# A nanobody against an NfeD-like C-terminal domain

The target, from an NfeD-like C-terminal domain-containing protein: MSEQTPVGRTGLVTTTIPVGGMGEVRVAIAGGTSTYGAYGVDRTVPVPTGTRVGVVELFPPRTIVVAPVDLTPRD

The starting nanobody: QVQLQESGGGLVQPGGSLRLSCAASGDIDSIRVVGWYRQSPGKQRELVATINISGNTFHVYSVKGRFTISRENAKNAWYLQMNSLKPEDTGVYYCHARLRGLRSSWGQGTQVTVSS

Computed backbone of the complex, before any changes:
């Protein structure tokens, strides 16, 4: 049974994605949530816990690449 | 390998529009995600928008509703349509391609200046 794809969905960073490394992102899938290991699209900057992100890529089975898209405005 | 070349930058008045283009050459089949980034003077480079090979797009809050990333269907090109430009949008805009295996390629950048 194949899982629904997280690609194209949004999620929440639950463990900071460090520079050059992996954090964790929670994504709502199939009426529940799943947690994925996550890299940022730009691996030269960290993505802190609490950042809203979009899932742009999946490395099966449970690793994703995310973009920080629903940031709180600073202005 | 993949090479990226941006074009379309320039000087515009607030409220104006620009369309940036990013042309890719080389191993195009390795491209998985294309994004536009910008760097304002004295600041770190920041994400603006992304598009993946399935056509899913994401835009950061500060540009949502004003900027649109898109892909040319028959070409190895991506665009950033920028409407309702503000002085804070001033900066160098870079095309970025995330490639197979977490590799990436950056363009050289194109200057966008929004001045009153």
């Amino acid at each position: 049974m194949s899982e629904q794809t997280p690609v194209g969905r949004t999620g929440l960073v639950t463990t900071t994605i460090p520079v050059g490394g992996m954090g964790e992102v929670r994504v709502a899938i199939a009426g529940g949530t799943s947690t994925y290991g996550a890299y940022g699209v730009d691996r030269t900057v960290p993505v802190p816990t609490g950042t809203r992100v979009g899932v742009v890529e999946l490395f099966p089975p449970r690793t994703i690449v995310v973009a920080p898209v629903d940031l709180t405005p600073r202005d | 390998q993949v090479q990226l070349q941006e074009s379309g930058g320039g000087l515009v008045q607030p409220g104006g529009s620009l369309r940036l283009s990013c042309a890719a050459s080389g191993d195009i089949d390795s491209i998985r995600v294309v994004g536009w980034y910008r760097q304002s003077p004295g600041k770190q480079r920041e994400l603006v928008a992304t598009i993946n090979i399935s056509g899913n797009t994401f835009h950061v809050y500060s540009v949502k509703g004003r900027f649109t990333i898109s892909r040319e269907n028959a070409k190895n090109a991506w665009y950033l349509q920028m409407n309702s430009l503000k002085p804070e949008d001033t900066g160098v805009y870079y095309c970025h391609a995330r490639l197979r295996g977490l590799r990436s390629s950056w363009g050289q950048g194109t200057q966008v200046t929004v001045s009153s």

The site combines strands, which carry target Tyr39, Val56, Glu57, Phe59 and Ala67, with neighbouring loops. It is largely nonpolar, interrupted by charges such as target Glu57 and Asp42. All three binder CDRs reach it, helped by framework Tyr37 and Leu47.

Every structure and every effect on binding here is a computed prediction, not a measurement. Numbering runs sequentially along each chain, not by an antibody scheme, and residues belong to the binder unless marked as the target's. Each mutant is built on and compared with the baseline, the best design so far.

## CDR1, CDR2 and the Val56–Glu57 strand

The first mutant combines Arg32→Tyr, Asn56→Thr and His59→Tyr. Arg32 lies against target Glu57, Asn56 rests on target Gly8, and His59 grazes target Val69. Predicted affinity falls, and the starting design remains the baseline. No reliable binding arrangement emerges. Removing a positive charge beside a glutamate may contribute, but the mutations cannot be separated here.

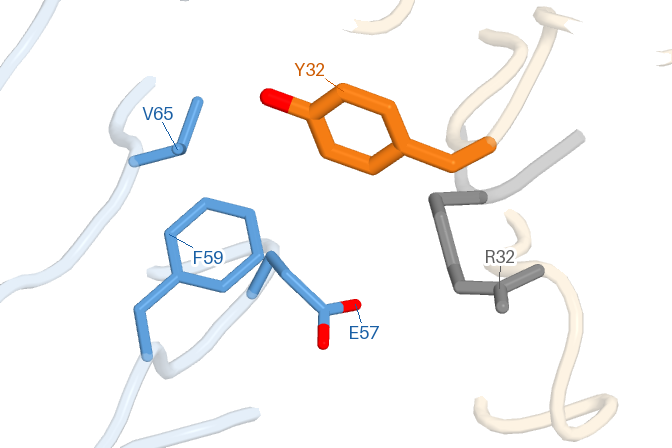
Arg32→Tyr near target Glu57, Phe59 and Val65, with the old side chain gray, the new one orange and target residues blue. Here and below, any dashes link polar atoms that lie close in one sampled model; some don't hold up in repeat predictions, and the text doesn't count them.

Next come Val33→Lys, Thr50→Tyr and Asn56→Tyr. Val33 packs against target Val56, Thr50 lightly touches target Val56 and Ala67, and Asn56 meets target Gly8. The result is a steep fall in predicted affinity, with no dependable pose. A charge and a bulky ring may both be hard to accommodate around the target's nonpolar valine.

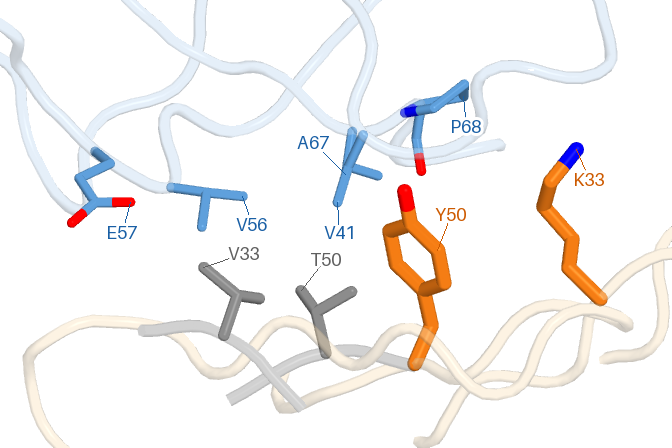
Thr50→Tyr and Val33→Lys with target Val41, Val56, Glu57 and Ala67.

Thr50→Gly and Phe58→Leu alter one marginal contact and one broad one, for Phe58 spreads over target Gly8, Arg9, Gly54 to Val56, and Val69. Predicted affinity falls, and the placement of the binder becomes uncertain. Both replacements are smaller, so they plausibly leave this surface less well covered.

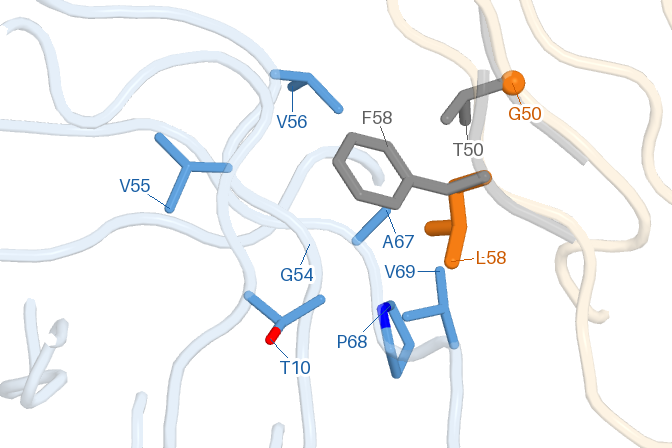
Phe58→Leu and Thr50→Gly, laid onto the baseline pose, near target Gly54, Val56, Ala67 and Val69.

Arg32→Tyr now appears alone, replacing the side chain that lies along target Glu57. Predicted affinity falls sharply. There is no trustworthy pose to inspect, but this mutation is evidently sufficient for a loss. A flexible, positive side chain probably suits the acidic neighbourhood better than a rigid, neutral ring.

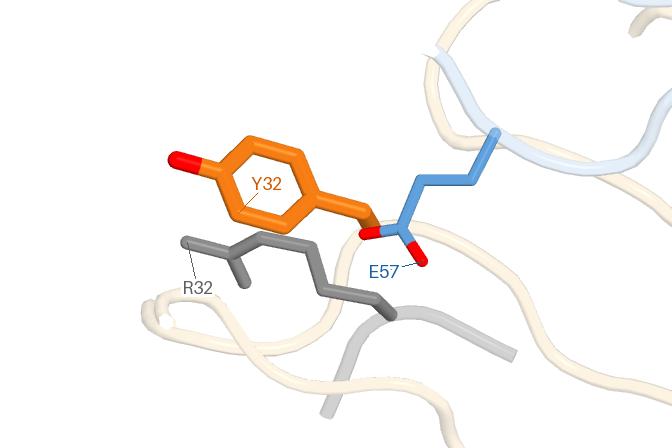
Arg32→Tyr beside target Glu57.

Val33→Phe, Phe58→His and Leu102→Trp change the residues on target Val56, on the patch around target Val69, and on target Tyr39 and Phe59, respectively. A large fall in predicted affinity follows, again without a settled pose. Crowding at 33 or 102 could be responsible, as could a more polar ring at 58.

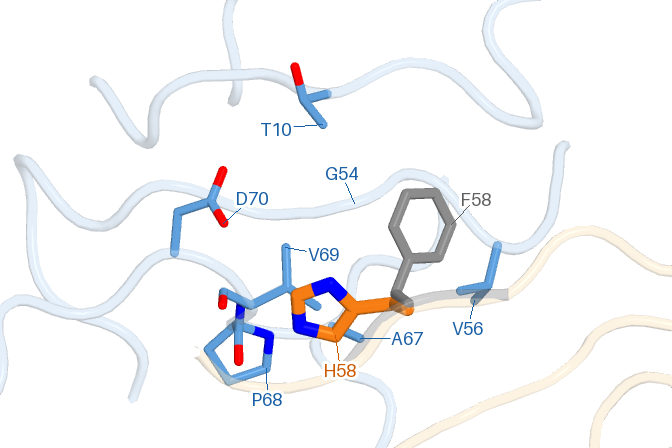
Phe58→His, laid onto the baseline pose, near target Gly54, Val56, Ala67 and Val69.

## CDR3, the Val41–Thr44 loop and the adjoining strands

Arg98→Leu replaces a residue that forms a salt bridge with target Glu57, while Ser104→Phe replaces one with no lasting contact. Predicted affinity rises, and this mutant becomes the baseline. Leu98 packs against target Val41 and Val65, and Phe104 against target Arg43 and Thr44. Target Glu57 gains a hydrogen bond from Asn52 and contact with Val33, while Arg32 moves from it to target Phe59. Leu47 leaves target Pro68, and Asn56 leaves target Gly8. The added nonpolar packing seems to outweigh the salt bridge, perhaps because the glutamate finds another polar partner, though neither mutation can claim the gain alone.

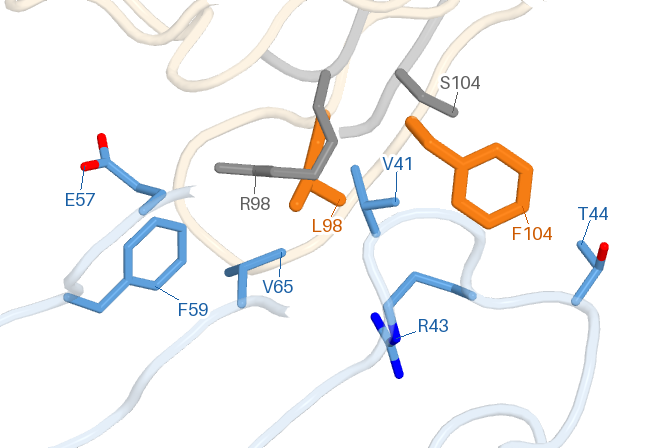
Arg98→Leu and Ser104→Phe with target Val41, Arg43, Thr44, Glu57 and Val65.

On this new baseline, Val33→Ser, Asn52→Tyr and Leu98→Tyr replace the residues that cover target Val56 and Glu57, hydrogen-bond to target Glu57, and pack on target Val41 and Val65. Predicted affinity falls a long way. The binder adopts a different pose, with Ser33 only brushing target Val41. Tyr52 lies over target Val56 and Ala67 to Val69, bonding to the backbone there, and Tyr98 takes over the bond to target Glu57. The rings may be too large for the earlier fit, and their new hydrogen bonds apparently do not compensate.

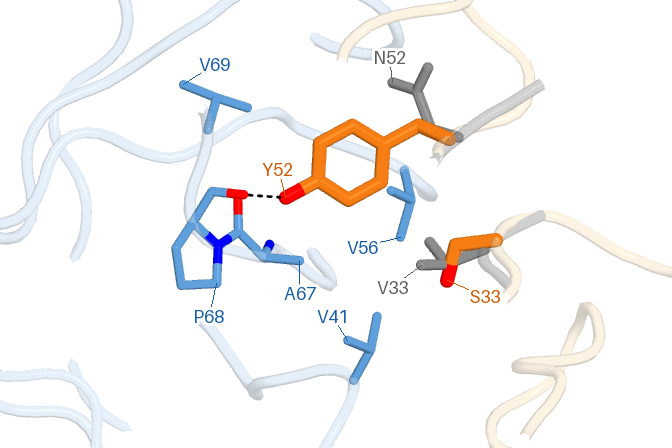
Asn52→Tyr and Val33→Ser, with the old binder laid onto the new pose, near target Val41, Val56, Ala67 and Pro68.

The next mutant carries Asn56→Glu and Leu102→Arg. Asn56 now touches target Val7, and Leu102 packs against target Tyr39, Arg43 and Phe59, its backbone hydrogen-bonded to that arginine. Predicted affinity holds about level, and the baseline stays. Glu56 makes no steady contact, and Arg102 keeps only target Phe59. The pose shifts, bringing Tyr37 onto target Val41 and Ala67 and Leu47 onto target Val69, which may offset these and other lost contacts.

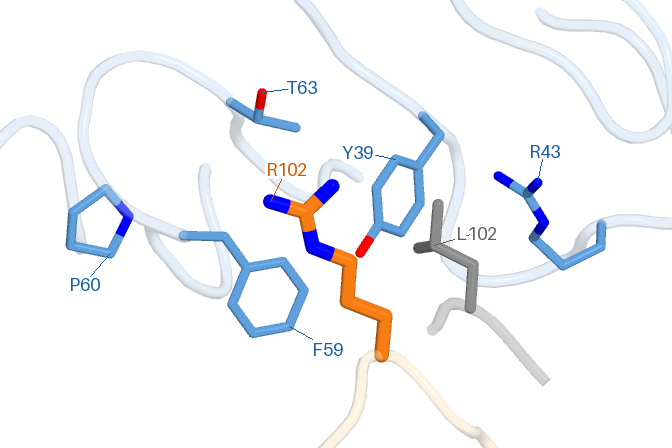
Leu102→Arg among target Tyr39, Arg43 and Phe59.

Phe58→Met, His96→Leu and Leu102→Gln act on contacts with target Gly54, Val56 and Val69, with target Val41, and with the target Tyr39, Arg43 and Phe59 cluster. Here predicted affinity falls heavily, and no convincing pose is found. Methionine may be a poor substitute for a flat ring, although either accompanying mutation could also be at fault.

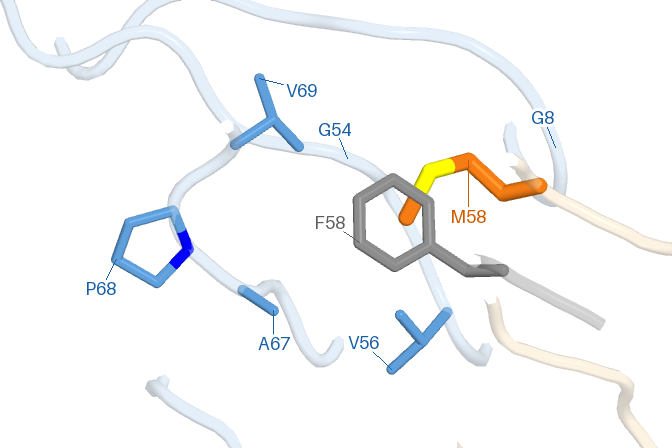
Phe58→Met near target Gly54, Val56, Ala67 and Val69.

Asn56→Pro and Phe104→Arg alter the residues resting on target Val7 and on target Arg43 and Thr44. The mutant shows a pronounced fall in predicted affinity. In a shifted pose, Pro56 scarcely reaches target Val7, and Phe58 loses target Val56. Arg104 hydrogen-bonds to the backbone of target Gly40 and Val41 but sits close to target Arg43. Repulsion between the arginines is a likely cost, and proline may also strain CDR2.

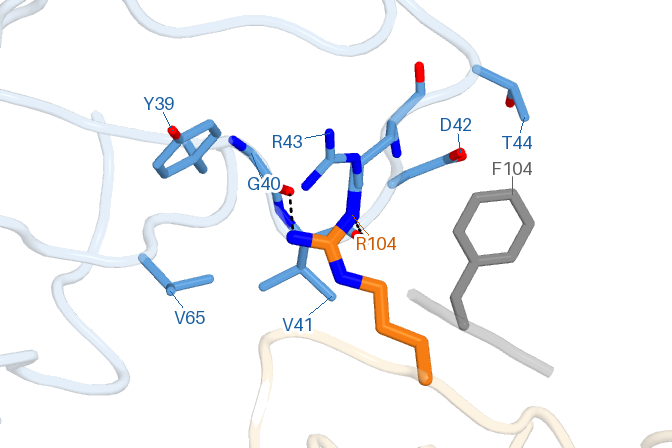
Phe104→Arg beside target Gly40, Val41, Arg43 and Thr44.

## The rim and the contacts it surrounds

Ile53→Arg, Asn56→Tyr and Leu99→Pro involve light contacts with target Glu57, Val7 and Phe59, respectively. Predicted affinity is essentially unchanged, so none is carried forward. Tyr56 spreads across target Val7, Gly8 and Val56, Arg53 still only skims target Glu57, and Pro99 has no stable partner. Leu102 loses its backbone bond to target Arg43, so gains and losses may cancel. Since tyrosine is tolerated at 56 here, the earlier loss that included it more likely came from Lys33 or Tyr50.

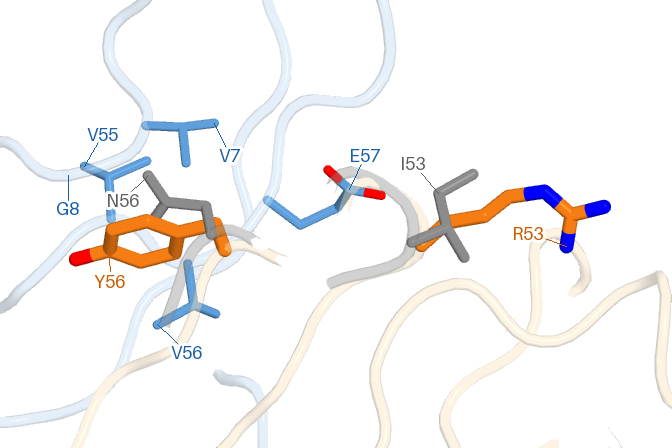
Asn56→Tyr and Ile53→Arg near target Val7, Gly8, Val56 and Glu57.

Val33→Leu, Phe58→Tyr and Leu99→Gln follow. Val33 and Phe58 both pack on target Val56, while Leu99 just reaches target Phe59. Predicted affinity falls steeply, leaving no reliable pose. The changes at 33 and 58 add only a carbon and a hydroxyl, which suggests little spare room around target Val56, though Gln99 cannot be excluded.

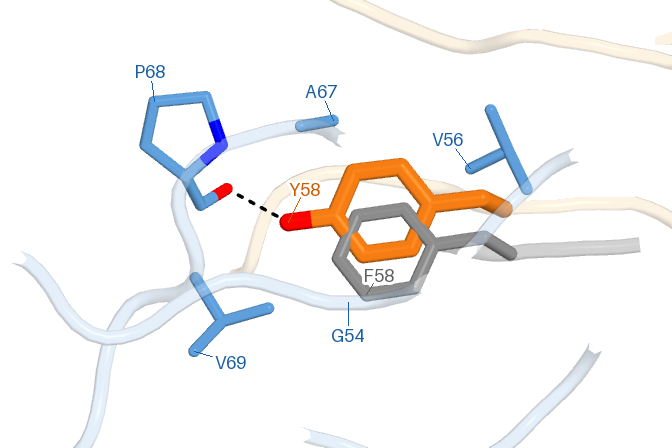
Phe58→Tyr near target Gly54, Val56, Ala67 and Val69.

In the mutant with Ile53→Ser, Ser54→Arg and Arg103→Ala, only Ile53 originally touches the target, and only faintly, at Glu57. A rise in predicted affinity makes this the new baseline. Ser53 keeps that faint contact, Arg54 and Ala103 make no steady ones, and Leu98 loses target Val41. The contacts do not explain the gain.

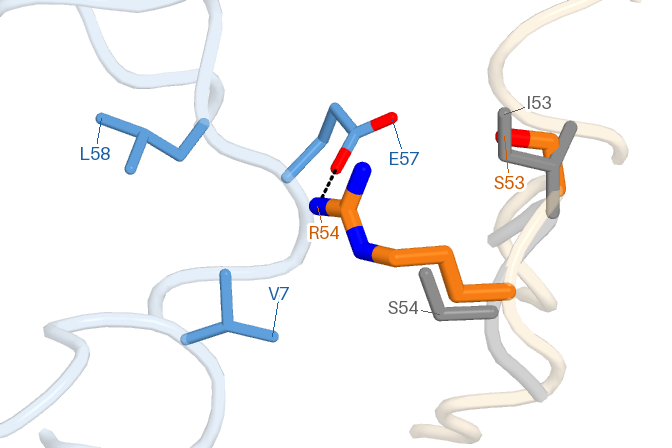
Ile53→Ser and Ser54→Arg near target Val7, Glu57 and Leu58.

Gly101→Thr, made alone, changes a CDR3 residue with no persistent target contact. Predicted affinity rises, and the mutation joins the baseline. Thr101 has no steady contact either, so any benefit is probably indirect. Threonine allows fewer backbone conformations than glycine and might steady the loop that presents Leu102 and Phe104.

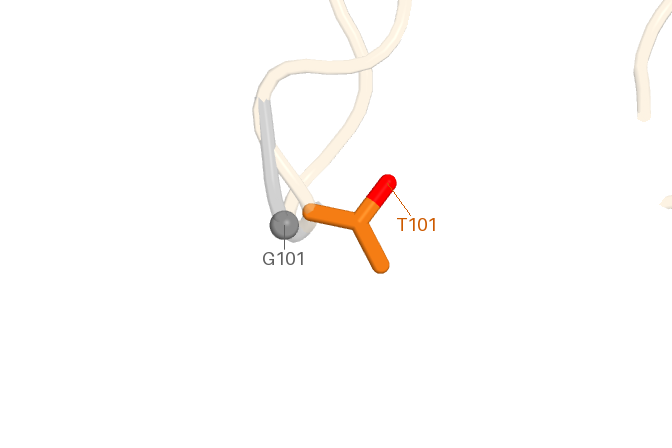
Gly101→Thr, with no target residue close enough to be drawn.

## The surfaces flanking target Phe59

Leu102→Asn and Phe104→Pro replace the side chains covering target Tyr39, Arg43, Thr44 and Phe59. Predicted affinity falls substantially. The pose shifts, and Asn102 retains target Phe59 and the backbone bond to target Arg43, even adding a hydrogen bond to that residue. Pro104, however, has no lasting contact. Polar bonding seems unable to replace the lost packing, and proline may also distort the loop.

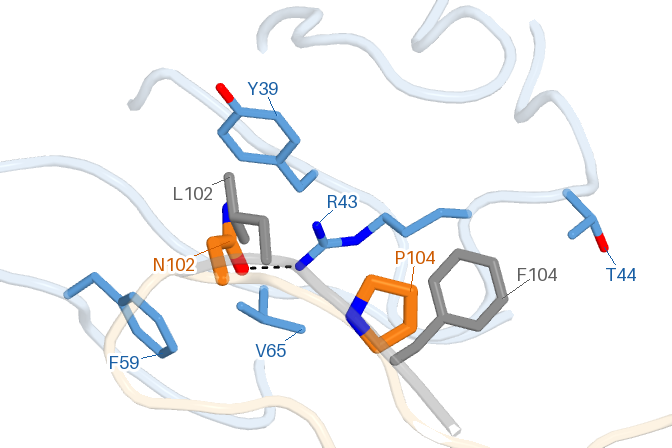
Leu102→Asn and Phe104→Pro with target Tyr39, Arg43, Thr44 and Phe59.

Another mutant combines Asn52→Asp, Phe58→Gly and Leu98→Ile. Asn52 hydrogen-bonds to target Glu57 and the backbone of target Val56, Phe58 covers target Val56 and Val69, and Leu98 now meets target Arg43 and Val65. The fall in predicted affinity is large, and no credible pose results. Aspartate would swap a hydrogen-bond donor for a negative charge beside the glutamate, and glycine removes the ring altogether. The effect of isoleucine cannot be read against these changes.

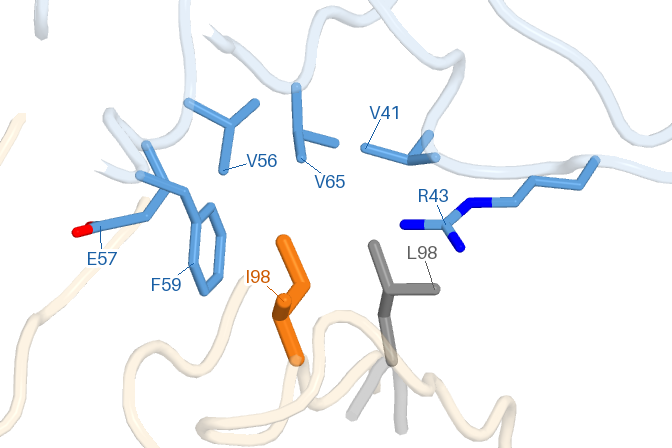
Leu98→Ile near target Val41, Arg43, Glu57 and Val65.

Arg32→Tyr returns with Leu99→Met, in a baseline where Arg32 packs against target Phe59 and Leu99 grazes it. Predicted affinity falls sharply, and the baseline stands. Tyr32 contacts target Glu57 and Phe59 and bonds to the backbone of target Leu58, while Met99 makes no steady contact. Asn52 loses its hydrogen bond to target Glu57. Given the earlier loss with Tyr32 alone, the tyrosine is the likelier cause, perhaps by leaving the glutamate less well compensated.

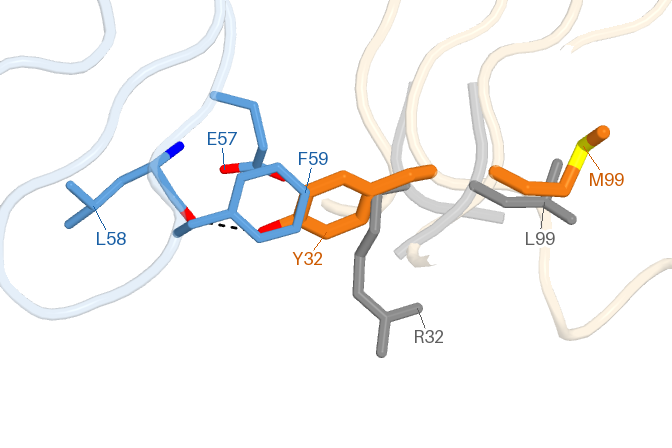
Arg32→Tyr and Leu99→Met near target Glu57, Leu58 and Phe59.

## The assembled interface

The best design carries Ile53→Ser, Ser54→Arg, Arg98→Leu, Gly101→Thr, Arg103→Ala and Ser104→Phe. Its predicted affinity is far above that of the starting nanobody, and its interface is modelled with confidence.

Its sequence: QVQLQESGGGLVQPGGSLRLSCAASGDIDSIRVVGWYRQSPGKQRELVATINSRGNTFHVYSVKGRFTISRENAKNAWYLQMNSLKPEDTGVYYCHALLRTLAFSWGQGTQVTVSS

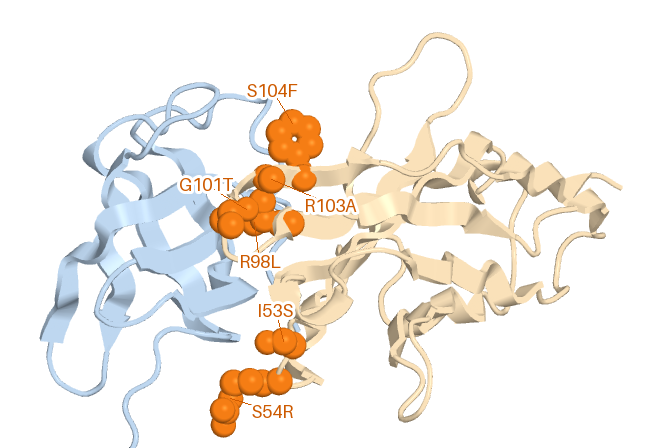
The whole final complex, with the target pale blue, the binder pale orange and side chains that differ from the start as orange spheres.

The predictions favor close nonpolar packing around a polar contact with target Glu57. Around target Val56, they favor a compact valine at 33 and phenylalanine at 58, which also covers target Val69. For the glutamate, they favor a neutral hydrogen-bond donor, Asn52, with Arg32 nearby on target Phe59. In CDR3, they favor Leu98 on target Arg43 and Val65, Leu102 on target Tyr39, Arg43 and Phe59, and Phe104 on target Arg43 and Thr44. Positions 56 and 102 allow some variation, and threonine is preferred to glycine at 101 despite making no steady contact.

The clearest thing to avoid is tyrosine at 32. Less certainly, because the mutations come in groups, the predictions disfavor replacing Val33 or Phe58, adding bulk or negative charge at 52, and putting proline or a positive charge at 104, beside target Arg43.